Fitting a minibinder to a DUF2796 protein

How can one small protein satisfy a surface where nonpolar side chains lie among acidic ones? The DUF2796 domain-containing protein from Undibacterium poses this problem: its strands offer leucine and alanine to cover, beside carboxylates that need water or polar partners, and its N-terminal stretch adds more hydrophobic surface. Our binder is a 67-residue, three-helix minibinder. Every structure and binding outcome here is computed rather than measured.

Target sequence: MNKLIPLTLLAALQAIAINSSAHEAHVHGSATVLLAQDGNRLTLEFDSPLDNLLGFEHAPRTDKQKQAAKALLDLMQKPDTLLKLNAEADCQLATVKVVAPVLQSTATAKDEHANLHAEYEYGCTKVAALKSLQLSLFDAFPSIHKVDAQMAGARGQAAATLTPKQRMLAW

Starting binder: MTKLEKRIERLARVAGKVIRTGTITEEEYRFLKETGAVLQKHTFNKDVQRPYVQLKILLSQIERAMQ

Computed backbone of the complex, before any changes:
Amino acid sequence: MNKLIPLTLLAALQAIAINSSAHEAHVHGSATVLLAQDGNRLTLEFDSPLDNLLGFEHAPRTDKQKQAAKALLDLMQKPDTLLKLNAEADCQLATVKVVAPVLQSTATAKDEHANLHAEYEYGCTKVAALKSLQLSLFDAFPSIHKVDAQMAGARGQAAATLTPKQRMLAW
Amino acid sequence: MTKLEKRIERLARVAGKVIRTGTITEEEYRFLKETGAVLQKHTFNKDVQRPYVQLKILLSQIERAMQ
Repeated sequence: MNKLIPLTLLAALQAIAINSSAHEAHVHGSATVLLAQDGNRLTLEFDSPLDNLLGFEHAPRTDKQKQAAKALLDLMQKPDTLLKLNAEADCQLATVKVVAPVLQSTATAKDEHANLHAEYEYGCTKVAALKSLQLSLFDAFPSIHKVDAQMAGARGQAAATLTPKQRMLAW
Repeated sequence: MTKLEKRIERLARVAGKVIRTGTITEEEYRFLKETGAVLQKHTFNKDVQRPYVQLKILLSQIERAMQ
């Protein structure tokens, strides 16, 4: 069944510019932070190998490993300790989704990466003032040396490789 | 060309058609949703990051328009 999409709704869409090259860039010490802004809603996605976060990439076996995994999952529920959107935008956290199959006993395939994925949805009452993301996660995870950060939204796109010495993506 | 690269090229064609025409078939919508799930597993690849974020926005706008 075909659906008509009103042109005014689609006028805010940016052209998808997709490169034909897809090279693997999975490196320990690296993580990603991806922001998607649609109107007053902002979705932030964090992804990292577990080694960066725990120092191991298997299901916890010892009590110490189980305690560390629980502490990690609890920490990821509270993104205000890991990242900050500029206050002028008045963004409020609406939802949190944290998925780490190896830690949650839901891993199914030997070829799956042992990663943690966190998704945060925000509602921003002054979204036109949204202009920056600062990462404090480098303090929480000293094994992370670089974060590939990308933002897309109504005002365009921004990308940077963030480090402990340059922690802000601005647009 | 890799399987992932071919999928990203098809994504560009389908998204381009949807944006140009303001219409989407059920098959095209399913393809966009499935492609989002595929790309999410590869976001460590820099070449996937921008297409993935743009697809998330497009799907959000389509899904609002379908309501």

Substitutions always refer to the binder, and each step is compared with the baseline, the best design so far.

Step 1. What happens with F44Y+Q54E, in the loop before helix 3 and the helix itself? Result: predicted binding is greatly improved, and this becomes the baseline. Y44 keeps the contacts with target E24 and A25. E54 stays against target I16 but loses a hydrogen bond to the target A15 backbone, while binder Q49 gains one to target D148. These changes do not readily explain the gain or single out either substitution.

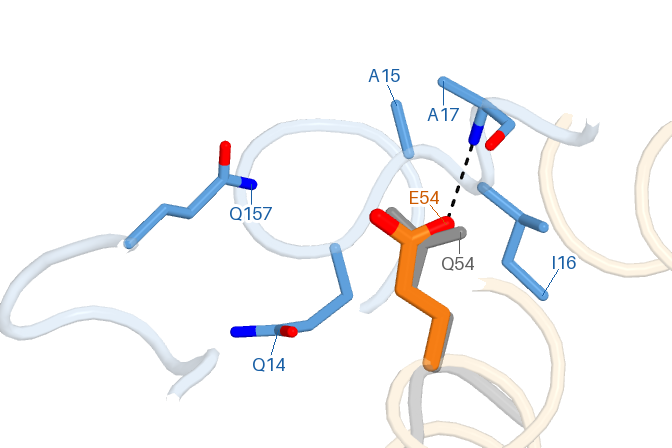
Q54E near target A15, I16 and Q157, with the old side chain gray, the new one orange and target residues blue. Here and below, any dashes link polar atoms that lie close in one sampled model; the discussion ignores those that don't recur across predictions.

Step 2. How does E26V+N45H, in helix 2 and the following loop, fare? Result: predicted binding is essentially unchanged, so the baseline stays. V26 rests on target M1, which glutamate only grazed. H45 trades a hydrogen bond to the target H23 backbone for contact with target A22; gains and losses may cancel.

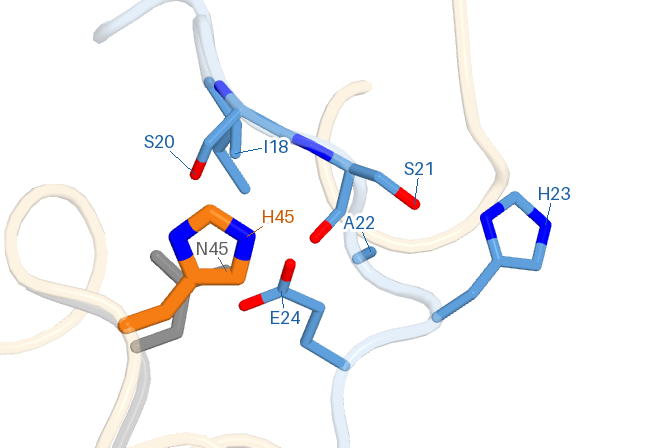
N45H beside target A22 and H23.

Step 3. What about two aromatics, T43W+Q49Y? Result: the pair is predicted to impair binding severely. Both original residues lie against target L34, and Q49 hydrogen-bonds to target D148. The variant cannot be placed reliably, so crowding at the strands is only an inference.

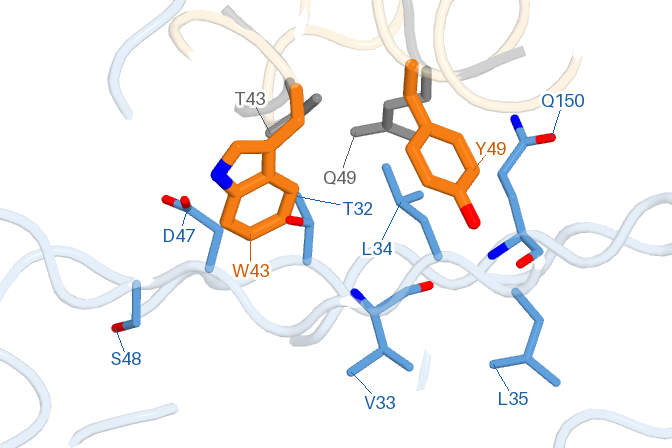
Q49Y and T43W laid onto the baseline pose, near target T32, L34 and Q150.

Step 4. Where does changing charges with E26V+I62K+R64E lead? Result: the variant is far inferior by the score, with no dependable pose. In the baseline, I62 touches target L7 and R64 forms a salt bridge with target D38. Since E26V was tolerated in step 2, charging a nonpolar contact or confronting an acid with another is the likelier cause.

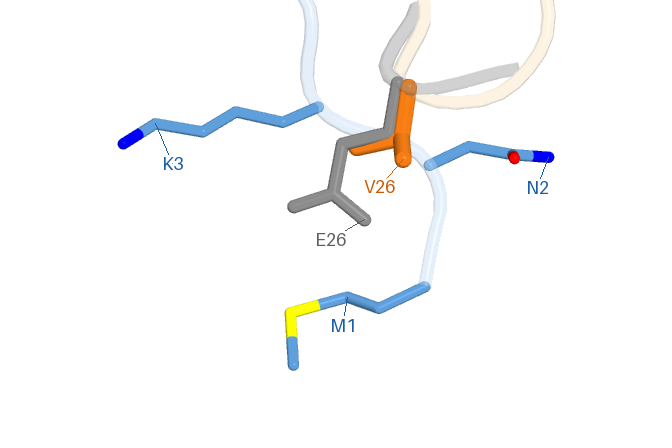
E26V laid onto the baseline pose, near target M1, N2 and K3.

Step 5. What does Q49G+R50M+V53L do in helix 3? Result: predicted binding is improved, giving a new baseline. L53 keeps valine's contacts with target L34, A36 and A152 and adds target L35, Q150 and M151. M50 replaces arginine's hydrogen bond to target Q157 with packing against target I16 and Q157. G49 gives up its bond to target D148, while binder K46 swaps a salt bridge to that acid for a backbone hydrogen bond with target Q150. Fuller nonpolar packing plausibly helps, though no substitution is isolated.

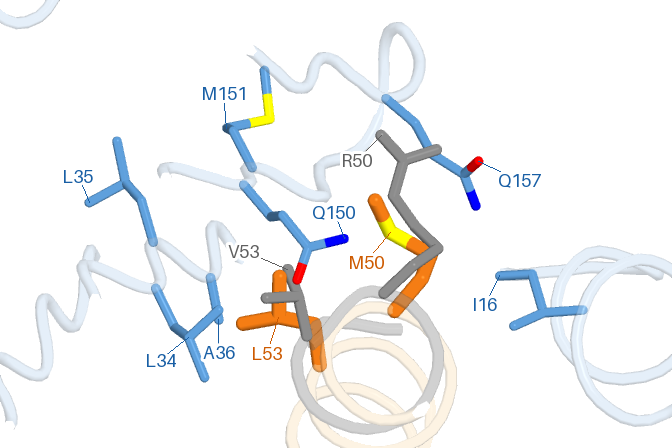
V53L and R50M among target I16, L34, A36, Q150 and Q157.

Step 6. Which way does Y44W+S60H+Q61I go? Result: predicted binding is sharply reduced. W44 shifts from target E24 and A25 to target H23 and E24. H60 still meets target D38 but without serine's hydrogen bond, and position 61 remains marginal. Binder I57 also leaves target D38, so disruption around that acid may contribute.

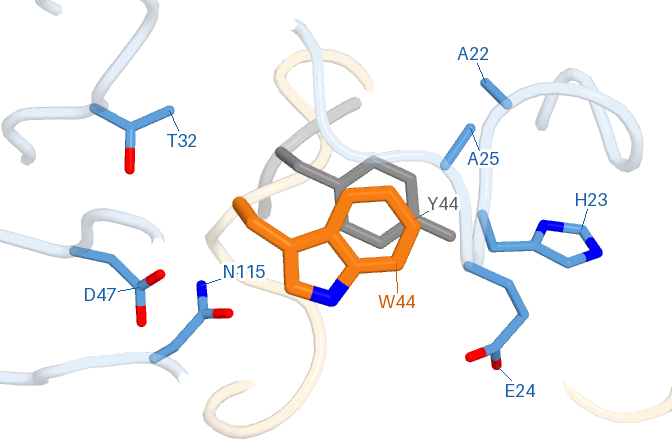
Y44W beside target H23, E24 and A25.

Step 7. And E5L+P51Y+L58F, across helices 1 and 3? Result: this set is much inferior by the score. Baseline E5 touches target S20, P51 meets target I16, and L58 skims target L13. Two added rings may not fit along that target helix, but no trustworthy pose is available to check.

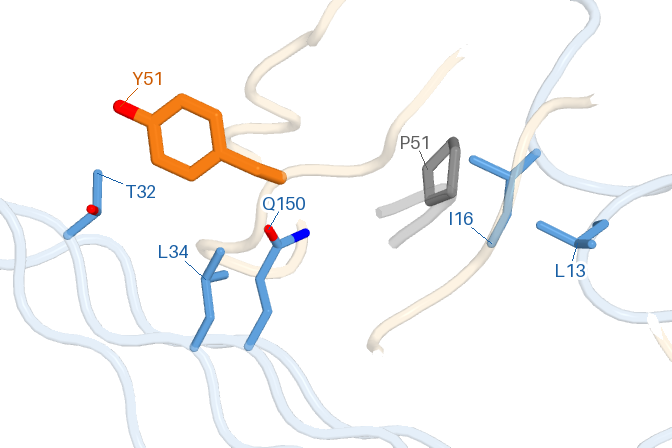
P51Y laid onto the baseline pose, near target L13 and I16.

Step 8. What follows from G49Q+L55M in helix 3? Result: it is predicted to impair binding. Q49 packs against target L34 and hydrogen-bonds to target Q150, while position 55 still lacks a steady partner. Binder K46 returns to its salt bridge and loses the backbone bond with target Q150; binder Q40 loses its bond to target E45. Glycine may let the helix sit more favorably.

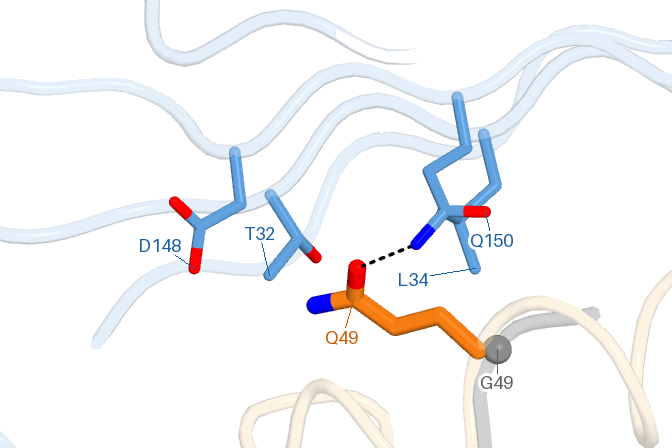
G49Q near target L34, D148 and Q150.

Step 9. How does E26Q+S60A compare? Result: predicted binding is about the same, and the baseline stands. Position 26 still only brushes target M1. Alanine cannot make serine's hydrogen bond to target D38, which suggests that this bond is dispensable and that its loss alone does not explain step 6.

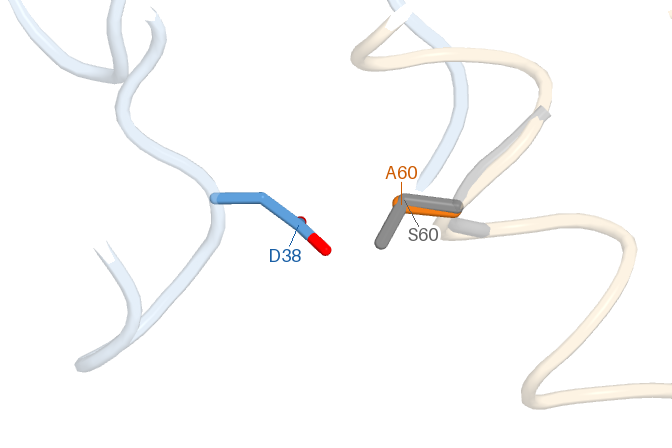
S60A beside target D38.

Step 10. What should we expect from Q40R+L55I+A65L, in helices 2 and 3? Result: predicted binding is reduced. Arginine might seem suited to target E45, yet R40 hardly reaches it, losing glutamine's hydrogen bond and its packing with target H117. I55 grazes target L9, and L65 loses alanine's contact with target I5. The pose shifts, making the cause hard to assign.

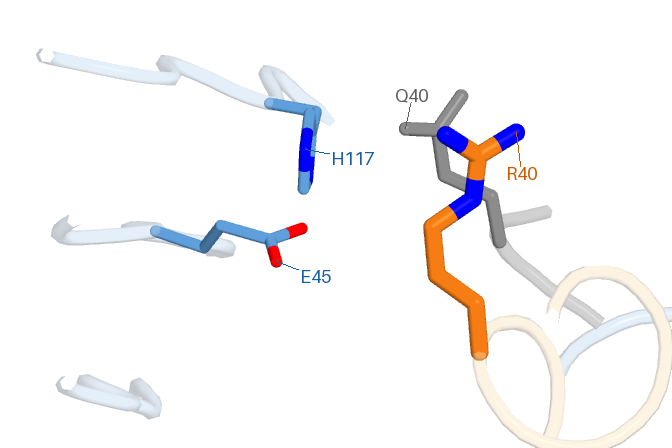
Q40R beside target E45 and H117.

Step 11. What if E54Q+Q61E moves a negative charge along helix 3? Result: the variant is inferior by the score. Q54 retains target L13 and the hydrogen bond to target Q157 but loses target L9 and A12. Position 61, formerly peripheral, now touches target L9 and brings a carboxylate near target D38, a plausible source of repulsion.

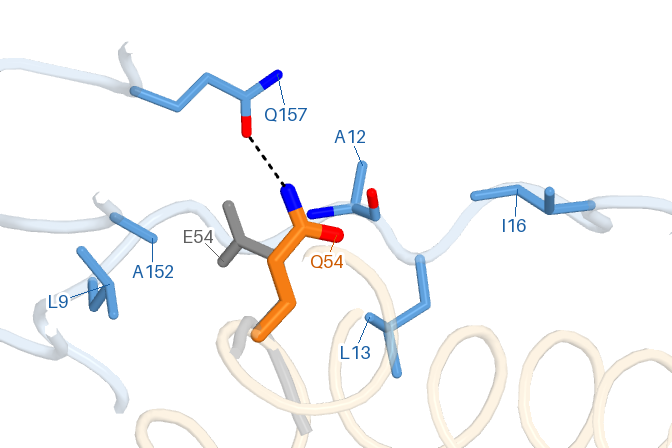
E54Q among target L9, A12, L13 and Q157.

Step 12. How does Y44W+G49Q+P51I turn out? Result: predicted binding is reduced. W44 keeps tyrosine's partners, and I51 adds target I18 to proline's contact with target I16. Q49 again bonds to target Q150 as binder K46 loses its backbone bond there. This echo of step 8 casts suspicion on G49Q without isolating it.

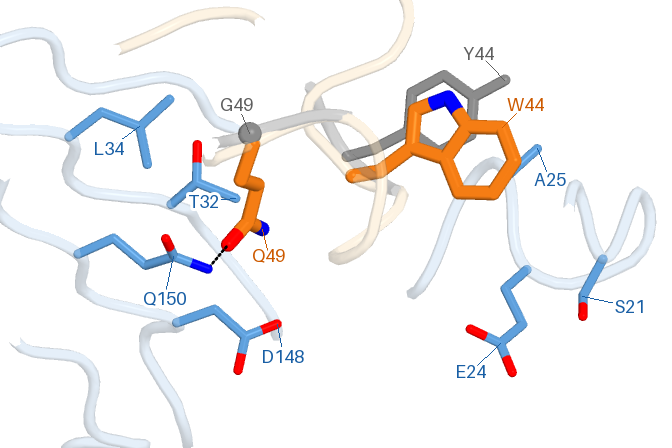
Y44W and G49Q near target E24, A25, L34 and Q150.

Step 13. What comes of A37E+Y44F+E54Q, which restores two starting residues? Result: predicted binding is effectively unchanged, and the baseline is kept. Position 37, in helix 2, has no stable contact either way. F44 touches target A25 and H26, while Q54 moves to target Q14 and I16. Step 1's substitutions thus appear inessential in this setting, and Q61E looks the likelier problem in step 11.

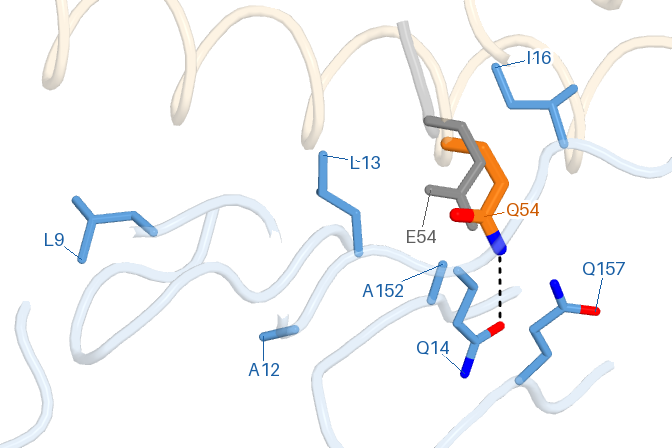
E54Q near target L13, Q14, I16 and Q157.

Step 14. How do the loops respond to G22I+T43W? Result: predicted binding is greatly reduced, and no reliable pose emerges. Baseline G22 pairs backbone to backbone with target I5, a geometry that branched isoleucine may resist. Replacing T43, against target L34, with tryptophan also accompanied step 3's large drop, though it is never tested alone.

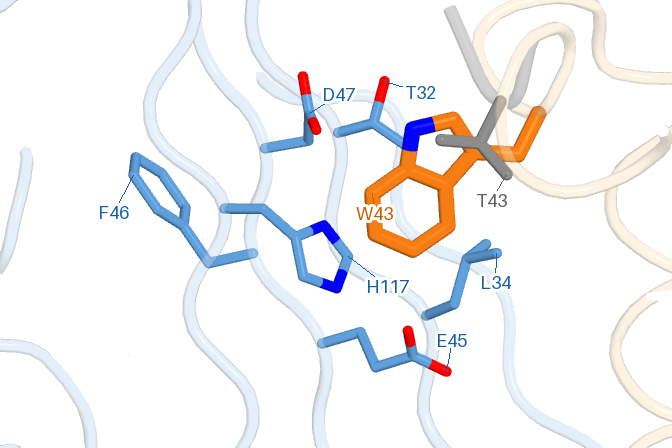
T43W laid onto the baseline pose, near target T32, L34 and H117.

Step 15. What is the effect of the widely spaced I8K+Y44L+M66H? Result: the trio is predicted to impair binding. K8 loses isoleucine's contact with target A17, L44 leaves target E24 and A25 for a patch around target T32, and H66 newly touches target K3. Binder Q40 also loses its bond to target E45. The new contacts apparently do not repay the losses.

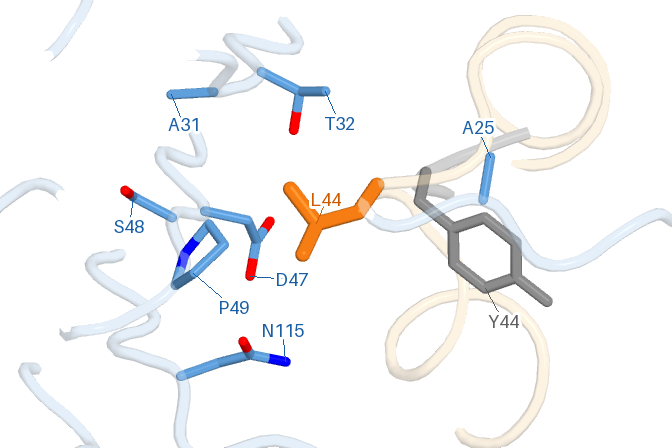
Y44L near target A25, A31, T32, D47 and P49.

Step 16. Where does E5P+P51I+Y52I land? Result: it is far inferior by the score. I52 keeps target L34 but lacks tyrosine's hydroxyl for bonding to target E45. The pose shifts, taking position 5 from target S20 to I16 and position 51 from target I16 to L9 and A12. Both the lost bond and a proline in helix 1 could contribute.

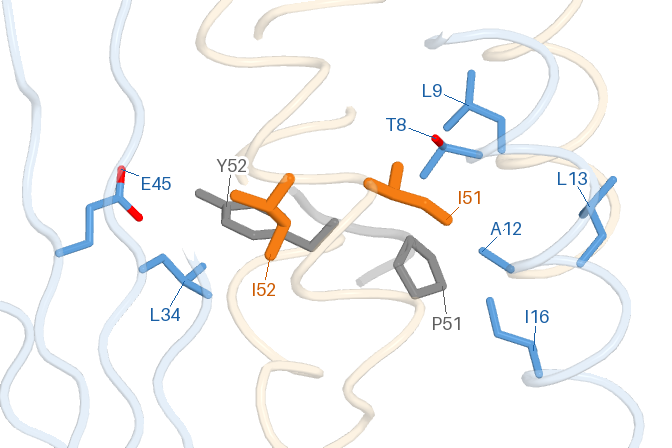
P51I and Y52I near target L9, A12, L34 and E45.

The best design overall comes from step 5. It carries F44Y+Q49G+R50M+V53L+Q54E, with a confidently modelled interface and predicted binding greatly improved over the start.

Final binder: MTKLEKRIERLARVAGKVIRTGTITEEEYRFLKETGAVLQKHTYNKDVGMPYLELKILLSQIERAMQ

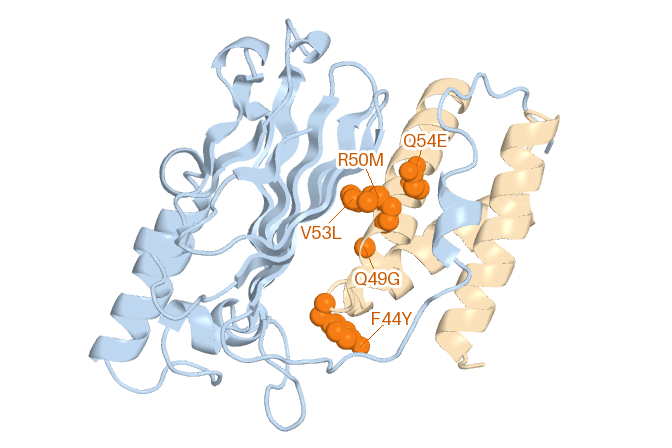
The final complex, with the target pale blue, the binder pale orange and side chains that differ from the start as orange spheres.

So what does this target want? The predictions favor a nonpolar center on binder helix 3: L53 and I57 over target A36 and A152, M50 and P51 against target I16, and glycine at 49. Around it they favor partners for the acids, with binder Q40 and Y52 hydrogen-bonding to target E45, K56 pairing with target E45 and E119, and R64 with target D38. Binder position 44 accepts tyrosine or phenylalanine, and positions 26 and 60 allow some change.

Since every step combines substitutions, the cautions remain inferences. The predictions favor avoiding bulk at binder positions 22, 43, 49 and 51, preserving the hydrogen bonds to target E45, and keeping acids out of binder positions 61 and 64, near target D38.